The binder covers a largely nonpolar patch on a Tubby C 2 family protein from Eubacteriales. One target loop presents a tryptophan, another carries adjacent isoleucines, a threonine and a phenylalanine, and charged residues sit on nearby strands. Nothing here is measured: all structures and outcomes are computed predictions.

Target sequence: MKLMFKQRLFSWLDSYDIYDENGNTVYTVRGKLAWGHKLEVYDRFDNYMATLNERIITFLPCFDIQINGQTMGTIRKEFTFFKPSFSVDCNGWRVEGSFLEWDYSILSSTGRTVAIIEKQLLRLADTYIIDVMEGQDSLLALMVVLAIDAAKCNN

Starting minibinder, 77 residues: SDAATRREIDARARELAEVPVKKVRIRREYNPELPPDVTQYLVYITQADGTYYLLTVLVKGGEQYVPRHRQITAAEL

Modelled complex:
């Protein structure tokens, strides 16, 4: 299952669609402000699905993922001198690759590929693609990608 | 009241901080770009490990919002 959205500078204030290969909206992402920022994810029928919560007053950027009100885990930016790296404490998953270049993978605890993330350069507007191997993982995979994107654009 | 709001901000910042807080200094700042019913506070936090943090806190109708937060240096206090 492929989830797609157009390349944009990350902004907590934006609202945008996540669509499938056929151009149909699968999710909508909406910014919200609290003590720190939130991204709320809704399905195509405007039903609330998930929240990405920014923790504040932290040494390194850190985000909590909630799906249907249940805490699923935490994504934290790691201290690095050069290329960014992230720890994932969520469902036994981990991430590997070149995060600034949108060329990375989400892996299960056993090393199986959960999702492949890439930027497609052959179109007039660059498109981010999340290729999720099993459709049941699509929402949580999206939330991990949103967390990494938010952590790269720390403000 | 302003005093009650400052106490709430102080308590919440101490609760949320990853490292124990040594000092909280709160400065109310006029911002002409904000609606008249929104009050802005700058919140300077010193943590026990010698790191410093700055929050921008906006208050409207008793609700508190933190749109900006970052680690800062001693020179920025």

Initially, binder R12, L16, Q64 and V66 surround target W35, while binder A17, I45, Y53 and L55 gather around target I57. Binder E18 forms a salt bridge with target R76. Each step alters the current lead, the best design so far.

Is this binder improved by R12L? It appears not; predicted binding worsens greatly. R12, on the binder's first helix, lies against target W35, and with leucine there the binder cannot be placed reliably. Arginine can lay its long, positively charged side chain across an aromatic ring, which the shorter, neutral leucine probably cannot imitate.

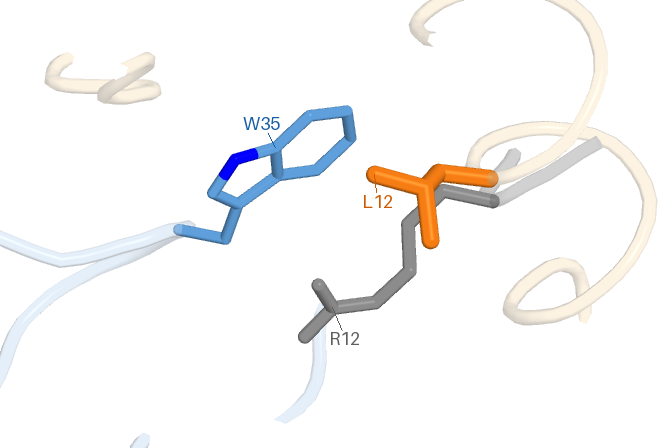
R12L beside target W35, with the old side chain in gray, the new one in orange and the target in blue. The close-ups each come from a single predicted structure, whose polar contacts are dashed; a bond that most other predictions lack is treated as absent in the text.

Does I45A+Y53W help or hurt? It is predicted to hurt badly. Binder I45 and Y53, on the second and third strands, both touch target I57, and Y53 hydrogen-bonds to the backbone of target T58. The variant has no dependable docked position. Alanine removes nonpolar bulk and tryptophan lacks the hydroxyl, so either replacement could contribute.

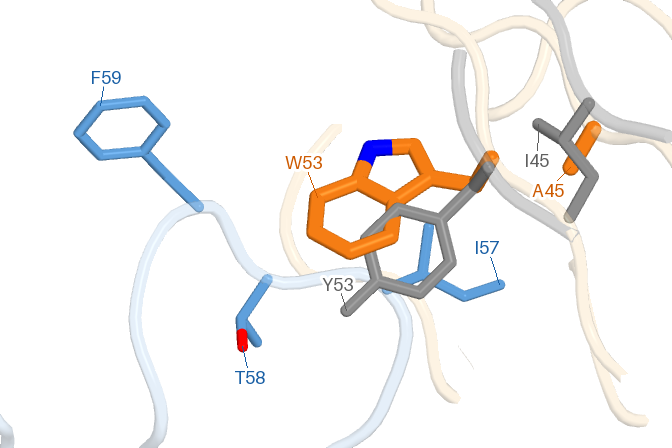
I45A+Y53W with target I57, T58 and F59.

What happens to binding when the binder carries R12Y+I45N? It is expected to deteriorate sharply. These replacements disturb the helix contact with target W35 and put a polar amide where isoleucine meets target I57. No convincing complex emerges, and their effects cannot be separated.

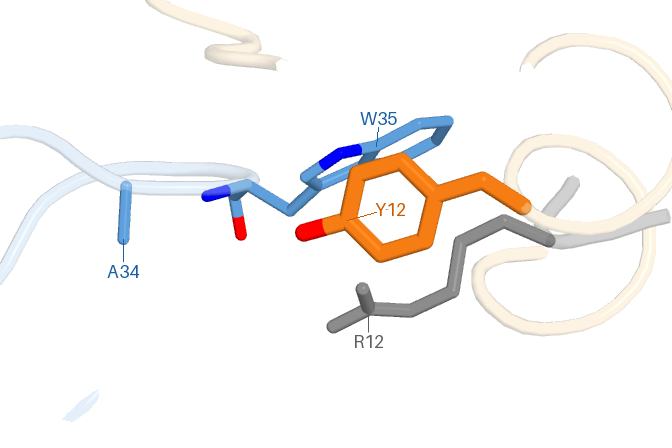
R12Y overlaid on the earlier design's pose, near target A34 and W35.

Does R12L+V66Y improve the binder? It appears not; modelled binding is far worse, and the binder's placement becomes uncertain. V66, in a binder loop, touches target W35 and makes backbone hydrogen bonds with target A34 and G36. Tyrosine might crowd that close approach, but R12L alone already causes a large loss.

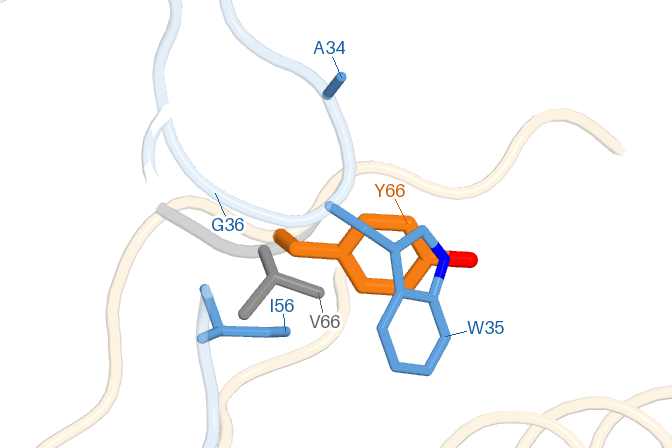
V66Y superimposed on the earlier design's pose, with target A34, W35, G36 and I56.

Does Y52R+Q64P help or hurt? It helps, by prediction, and this variant becomes the current lead. Binder position 52, on the third strand, has no lasting target contact before or after. On the fourth strand, P64 keeps glutamine's contact with target W35 and adds a hydrogen bond to it from the binder backbone. Binder L55 and V66 now reach target I56, and binder Y65 reaches target A34. Proline restricts the backbone and may hold this stretch in a shape that suits the target, although a contribution from R52 cannot be excluded.

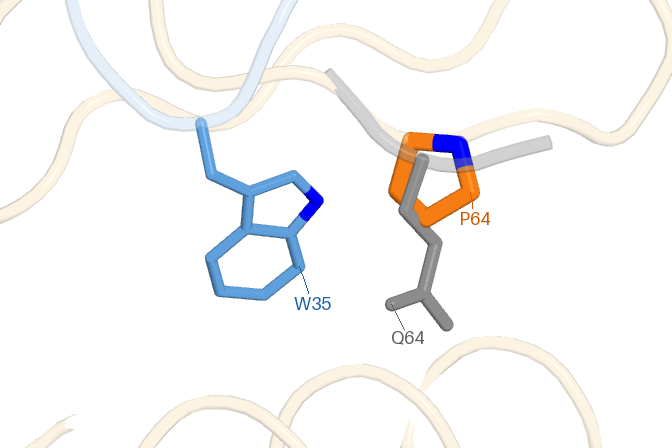
Q64P next to target W35.

What happens to binding with P35A+H69F? It is predicted to stay level, so neither replacement is kept. Binder loop position 35 has no persistent target contact in either form. On the fifth strand, H69 hydrogen-bonds to target E54 and touches target I56; phenylalanine gives up E54 and lies against target I56, I57 and T58. Binder E18 gains a salt bridge to target R55 but loses its contacts with target T58 and F59, and binder L55 leaves target I56. The gains and losses may roughly cancel.

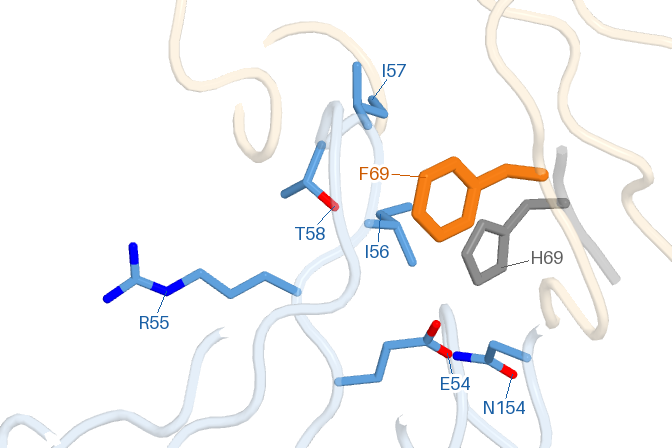
H69F among target E54, R55, I56, I57, T58 and N154.

Is the binder improved by V66A? It appears not; computed binding falls steeply. Alanine preserves this loop's backbone hydrogen bonds to target A34 and G36 and still touches W35, but no longer reaches target I56. A new contact between binder V57 and target W35 does not compensate. Valine's branched side chain probably matters because it fills the space between the target's loops.

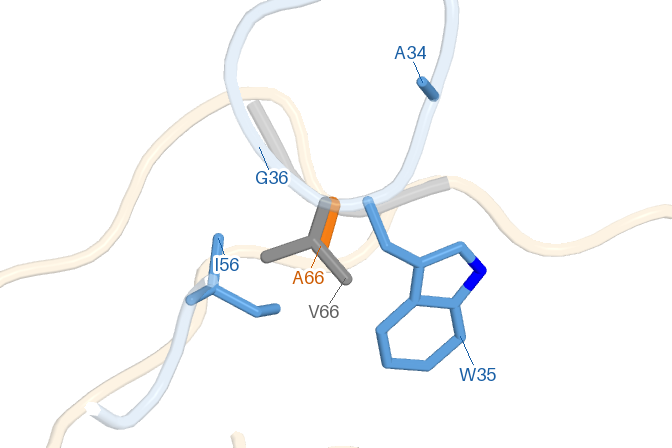
V66A with target A34, W35, G36 and I56.

Does Y53W alone help or hurt? It hurts predicted binding. In the current lead, binder Y53 rests on target I57 and T58 and hydrogen-bonds to the backbone of target T58 and F59. Tryptophan keeps the packing but loses the hydrogen bonds. This suggests that tyrosine's hydroxyl, which can both donate and accept such bonds, is worth more here than a larger ring.

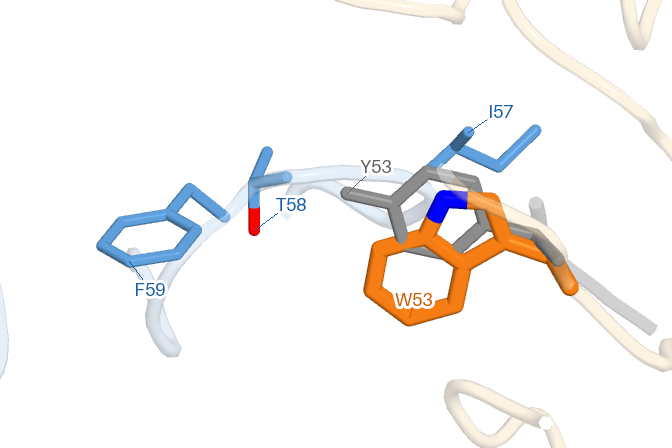
Y53W beside target I57, T58 and F59.

What happens to binding when the binder carries P64D? The prediction is a large decline. Aspartate still touches target W35, but the backbone hydrogen bond to it disappears, as does the bond from binder E18 to the backbone of target F59. Losing proline's rigidity and placing a negative charge against an aromatic ring are both plausible causes.

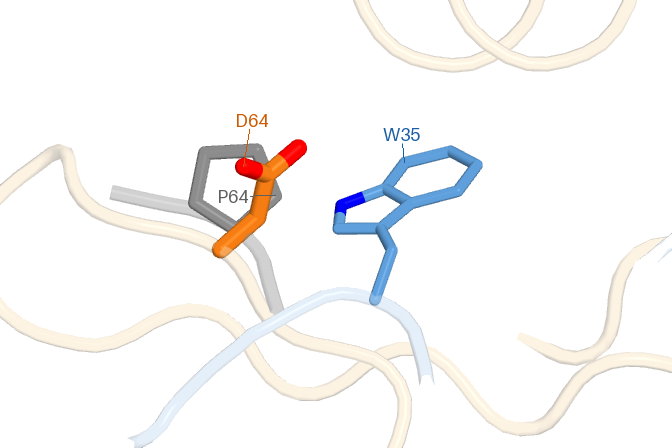
P64D alongside target W35.

Is R52L+Y53W an improvement? It appears not; predicted binding weakens. Binder position 52 still makes no regular target contact, W53 again lacks the hydrogen bonds to target T58 and F59, and binder L55 loses touch with target I56. The decline resembles that of Y53W alone, so R52L seems to matter little here.

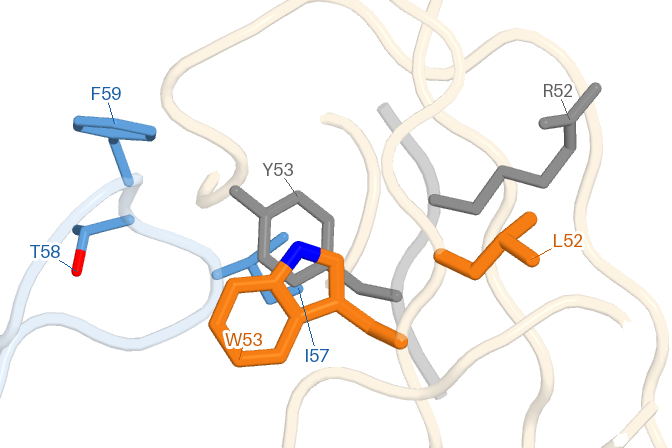
R52L+Y53W with target I57, T58 and F59.

Does A13I+V66A help or hurt? It is expected to hurt. Binder helix position 13 only grazes target W35 and I57, whether alanine or isoleucine. A66 again falls short of target I56 while binder V57 meets target W35, and binder Y53 loses its bond to the backbone of target F59. The loss is milder than with V66A alone, so I13 may compensate partly, though the contacts do not show how.

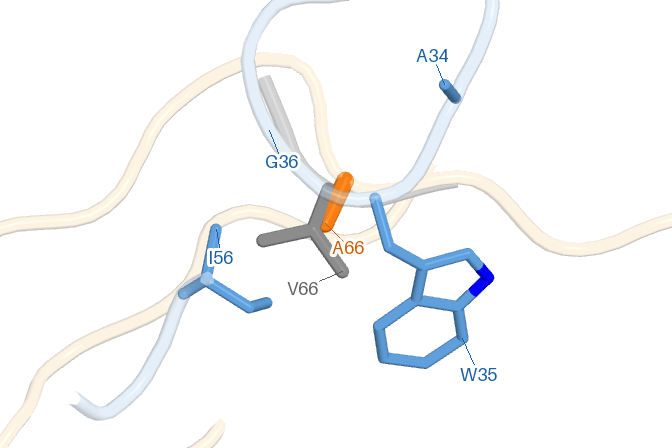
The V66A replacement near target A34, W35, G36 and I56.

What happens to binding with Y65F? Modelled binding stays about level, and the current lead keeps tyrosine. Either ring at this fourth-strand position lies against target L33 and A34. The ring apparently does the work, leaving the hydroxyl dispensable.

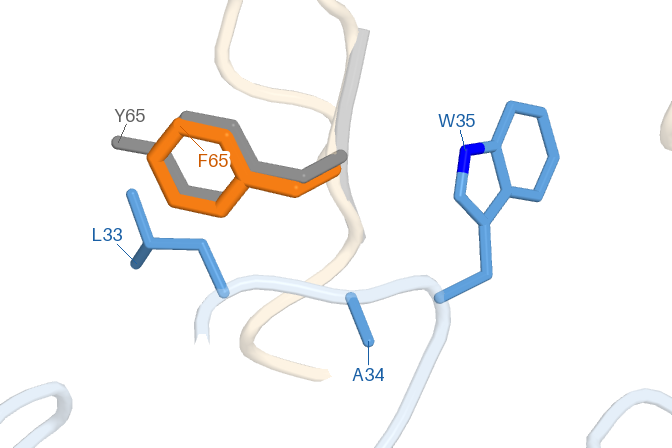
Y65F with target L33, A34 and W35.

Is the binder improved by R68D? It appears not; computed binding worsens. Neither residue at this fifth-strand position engages the target consistently, so the contacts do not explain the result. Reversing the charge might affect the binder's fold or its longer-range attraction to the target.

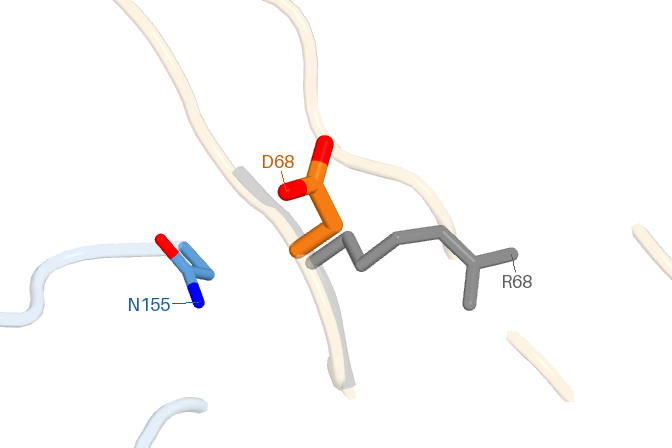
R68D shown with target N155.

Does T51I help or hurt? It is predicted to help, and joins Y52R+Q64P in the current lead. Threonine at this third-strand position has no stable contact with the target, whereas isoleucine settles against target F59. Exchanging a small polar side chain for a larger hydrocarbon probably covers part of the phenyl ring and extends the nonpolar interface.

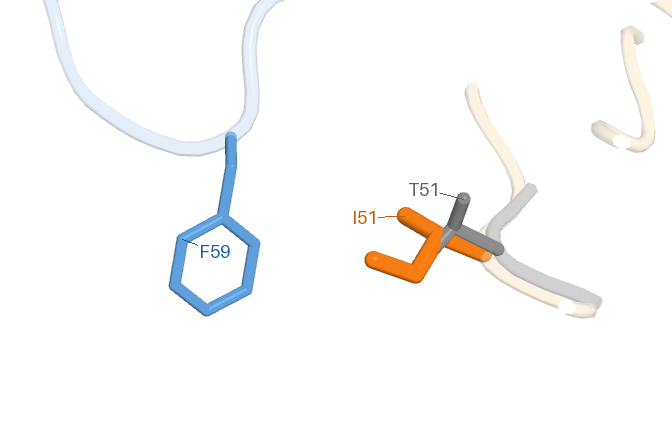
T51I beside target F59.

What happens to binding when the binder carries R12W+Y53M? It is expected to deteriorate severely, with no reliable bound arrangement. Tryptophan removes the flexible, charged side chain beside target W35, and methionine cannot reproduce tyrosine's hydrogen bonds to target T58 and F59. Either or both could be responsible.

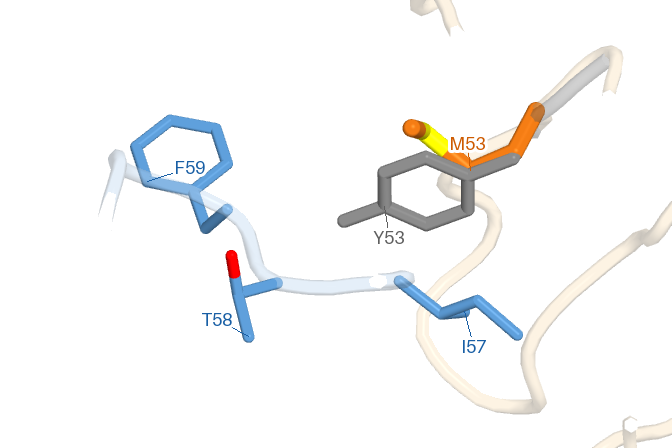
Y53M overlaid on the earlier design's pose, with target I57, T58 and F59.

Does R12I+V66F improve the binder? It appears not; predicted binding is far weaker, and where the binder sits is unclear. Isoleucine lacks arginine's reach and charge at target W35, and phenylalanine may be too bulky between target W35 and I56. Every variant lacking binder R12 fares this poorly, however, so the effect of a ring at position 66 remains unknown.

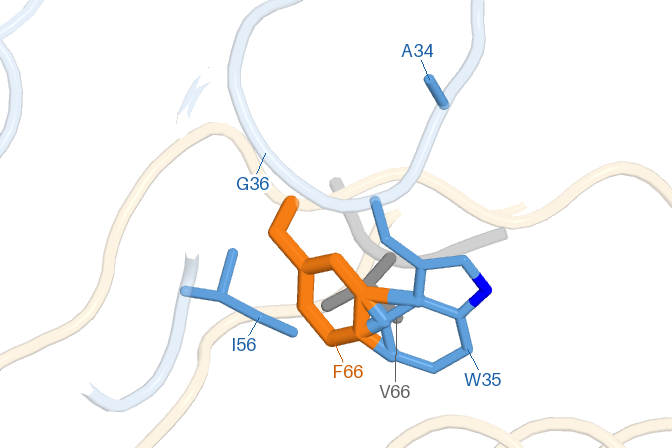
V66F superimposed on the earlier design's pose, near target A34, W35, G36 and I56.

Does I9L help or hurt? It hurts modelled binding, so isoleucine stays. Both residues touch target W35 from the binder's first helix, and the contacts reveal no cause. The side chains are equal in size but branch at different carbons, so isoleucine may simply fit more closely.

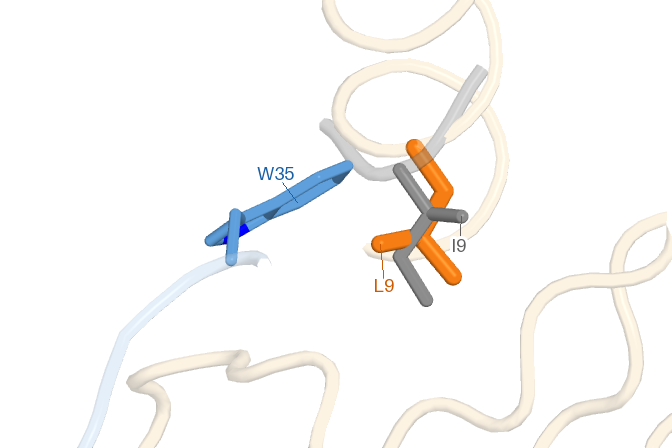
I9L next to target W35.

The best design overall carries T51I+Y52R+Q64P. It is predicted to bind far better than the starting design, with a confidently modelled interface in which binder Q71 also touches target F59.

Final sequence: SDAATRREIDARARELAEVPVKKVRIRREYNPELPPDVTQYLVYITQADGIRYLLTVLVKGGEPYVPRHRQITAAEL

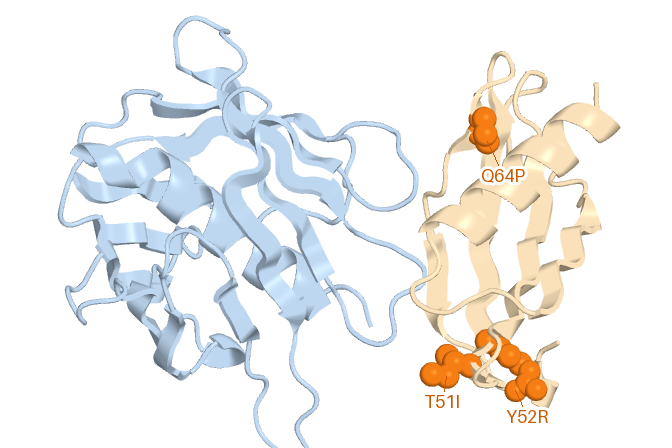
The whole final complex, with the target in pale blue, the binder in pale orange and side chains that differ from the start as orange spheres.

The predictions favor a binder that encloses target W35 and covers the target loop from I56 to F59. Around W35, they favor isoleucine at binder position 9, arginine at 12, proline at 64 and valine at 66, which also reaches target I56. Either tyrosine or phenylalanine serves at 65. Along the other loop, they favor tyrosine at binder position 53 for hydrogen bonds to the target backbone, and isoleucine at 51 against target F59. Nonpolar binder residues L16, A17, I45 and L55 and polar E18 and H69 also line the interface, though none is varied alone.

The same predictions argue against replacing binder R12, shrinking V66, putting tryptophan at 53 or aspartate at 64 or 68, and even exchanging I9 for leucine.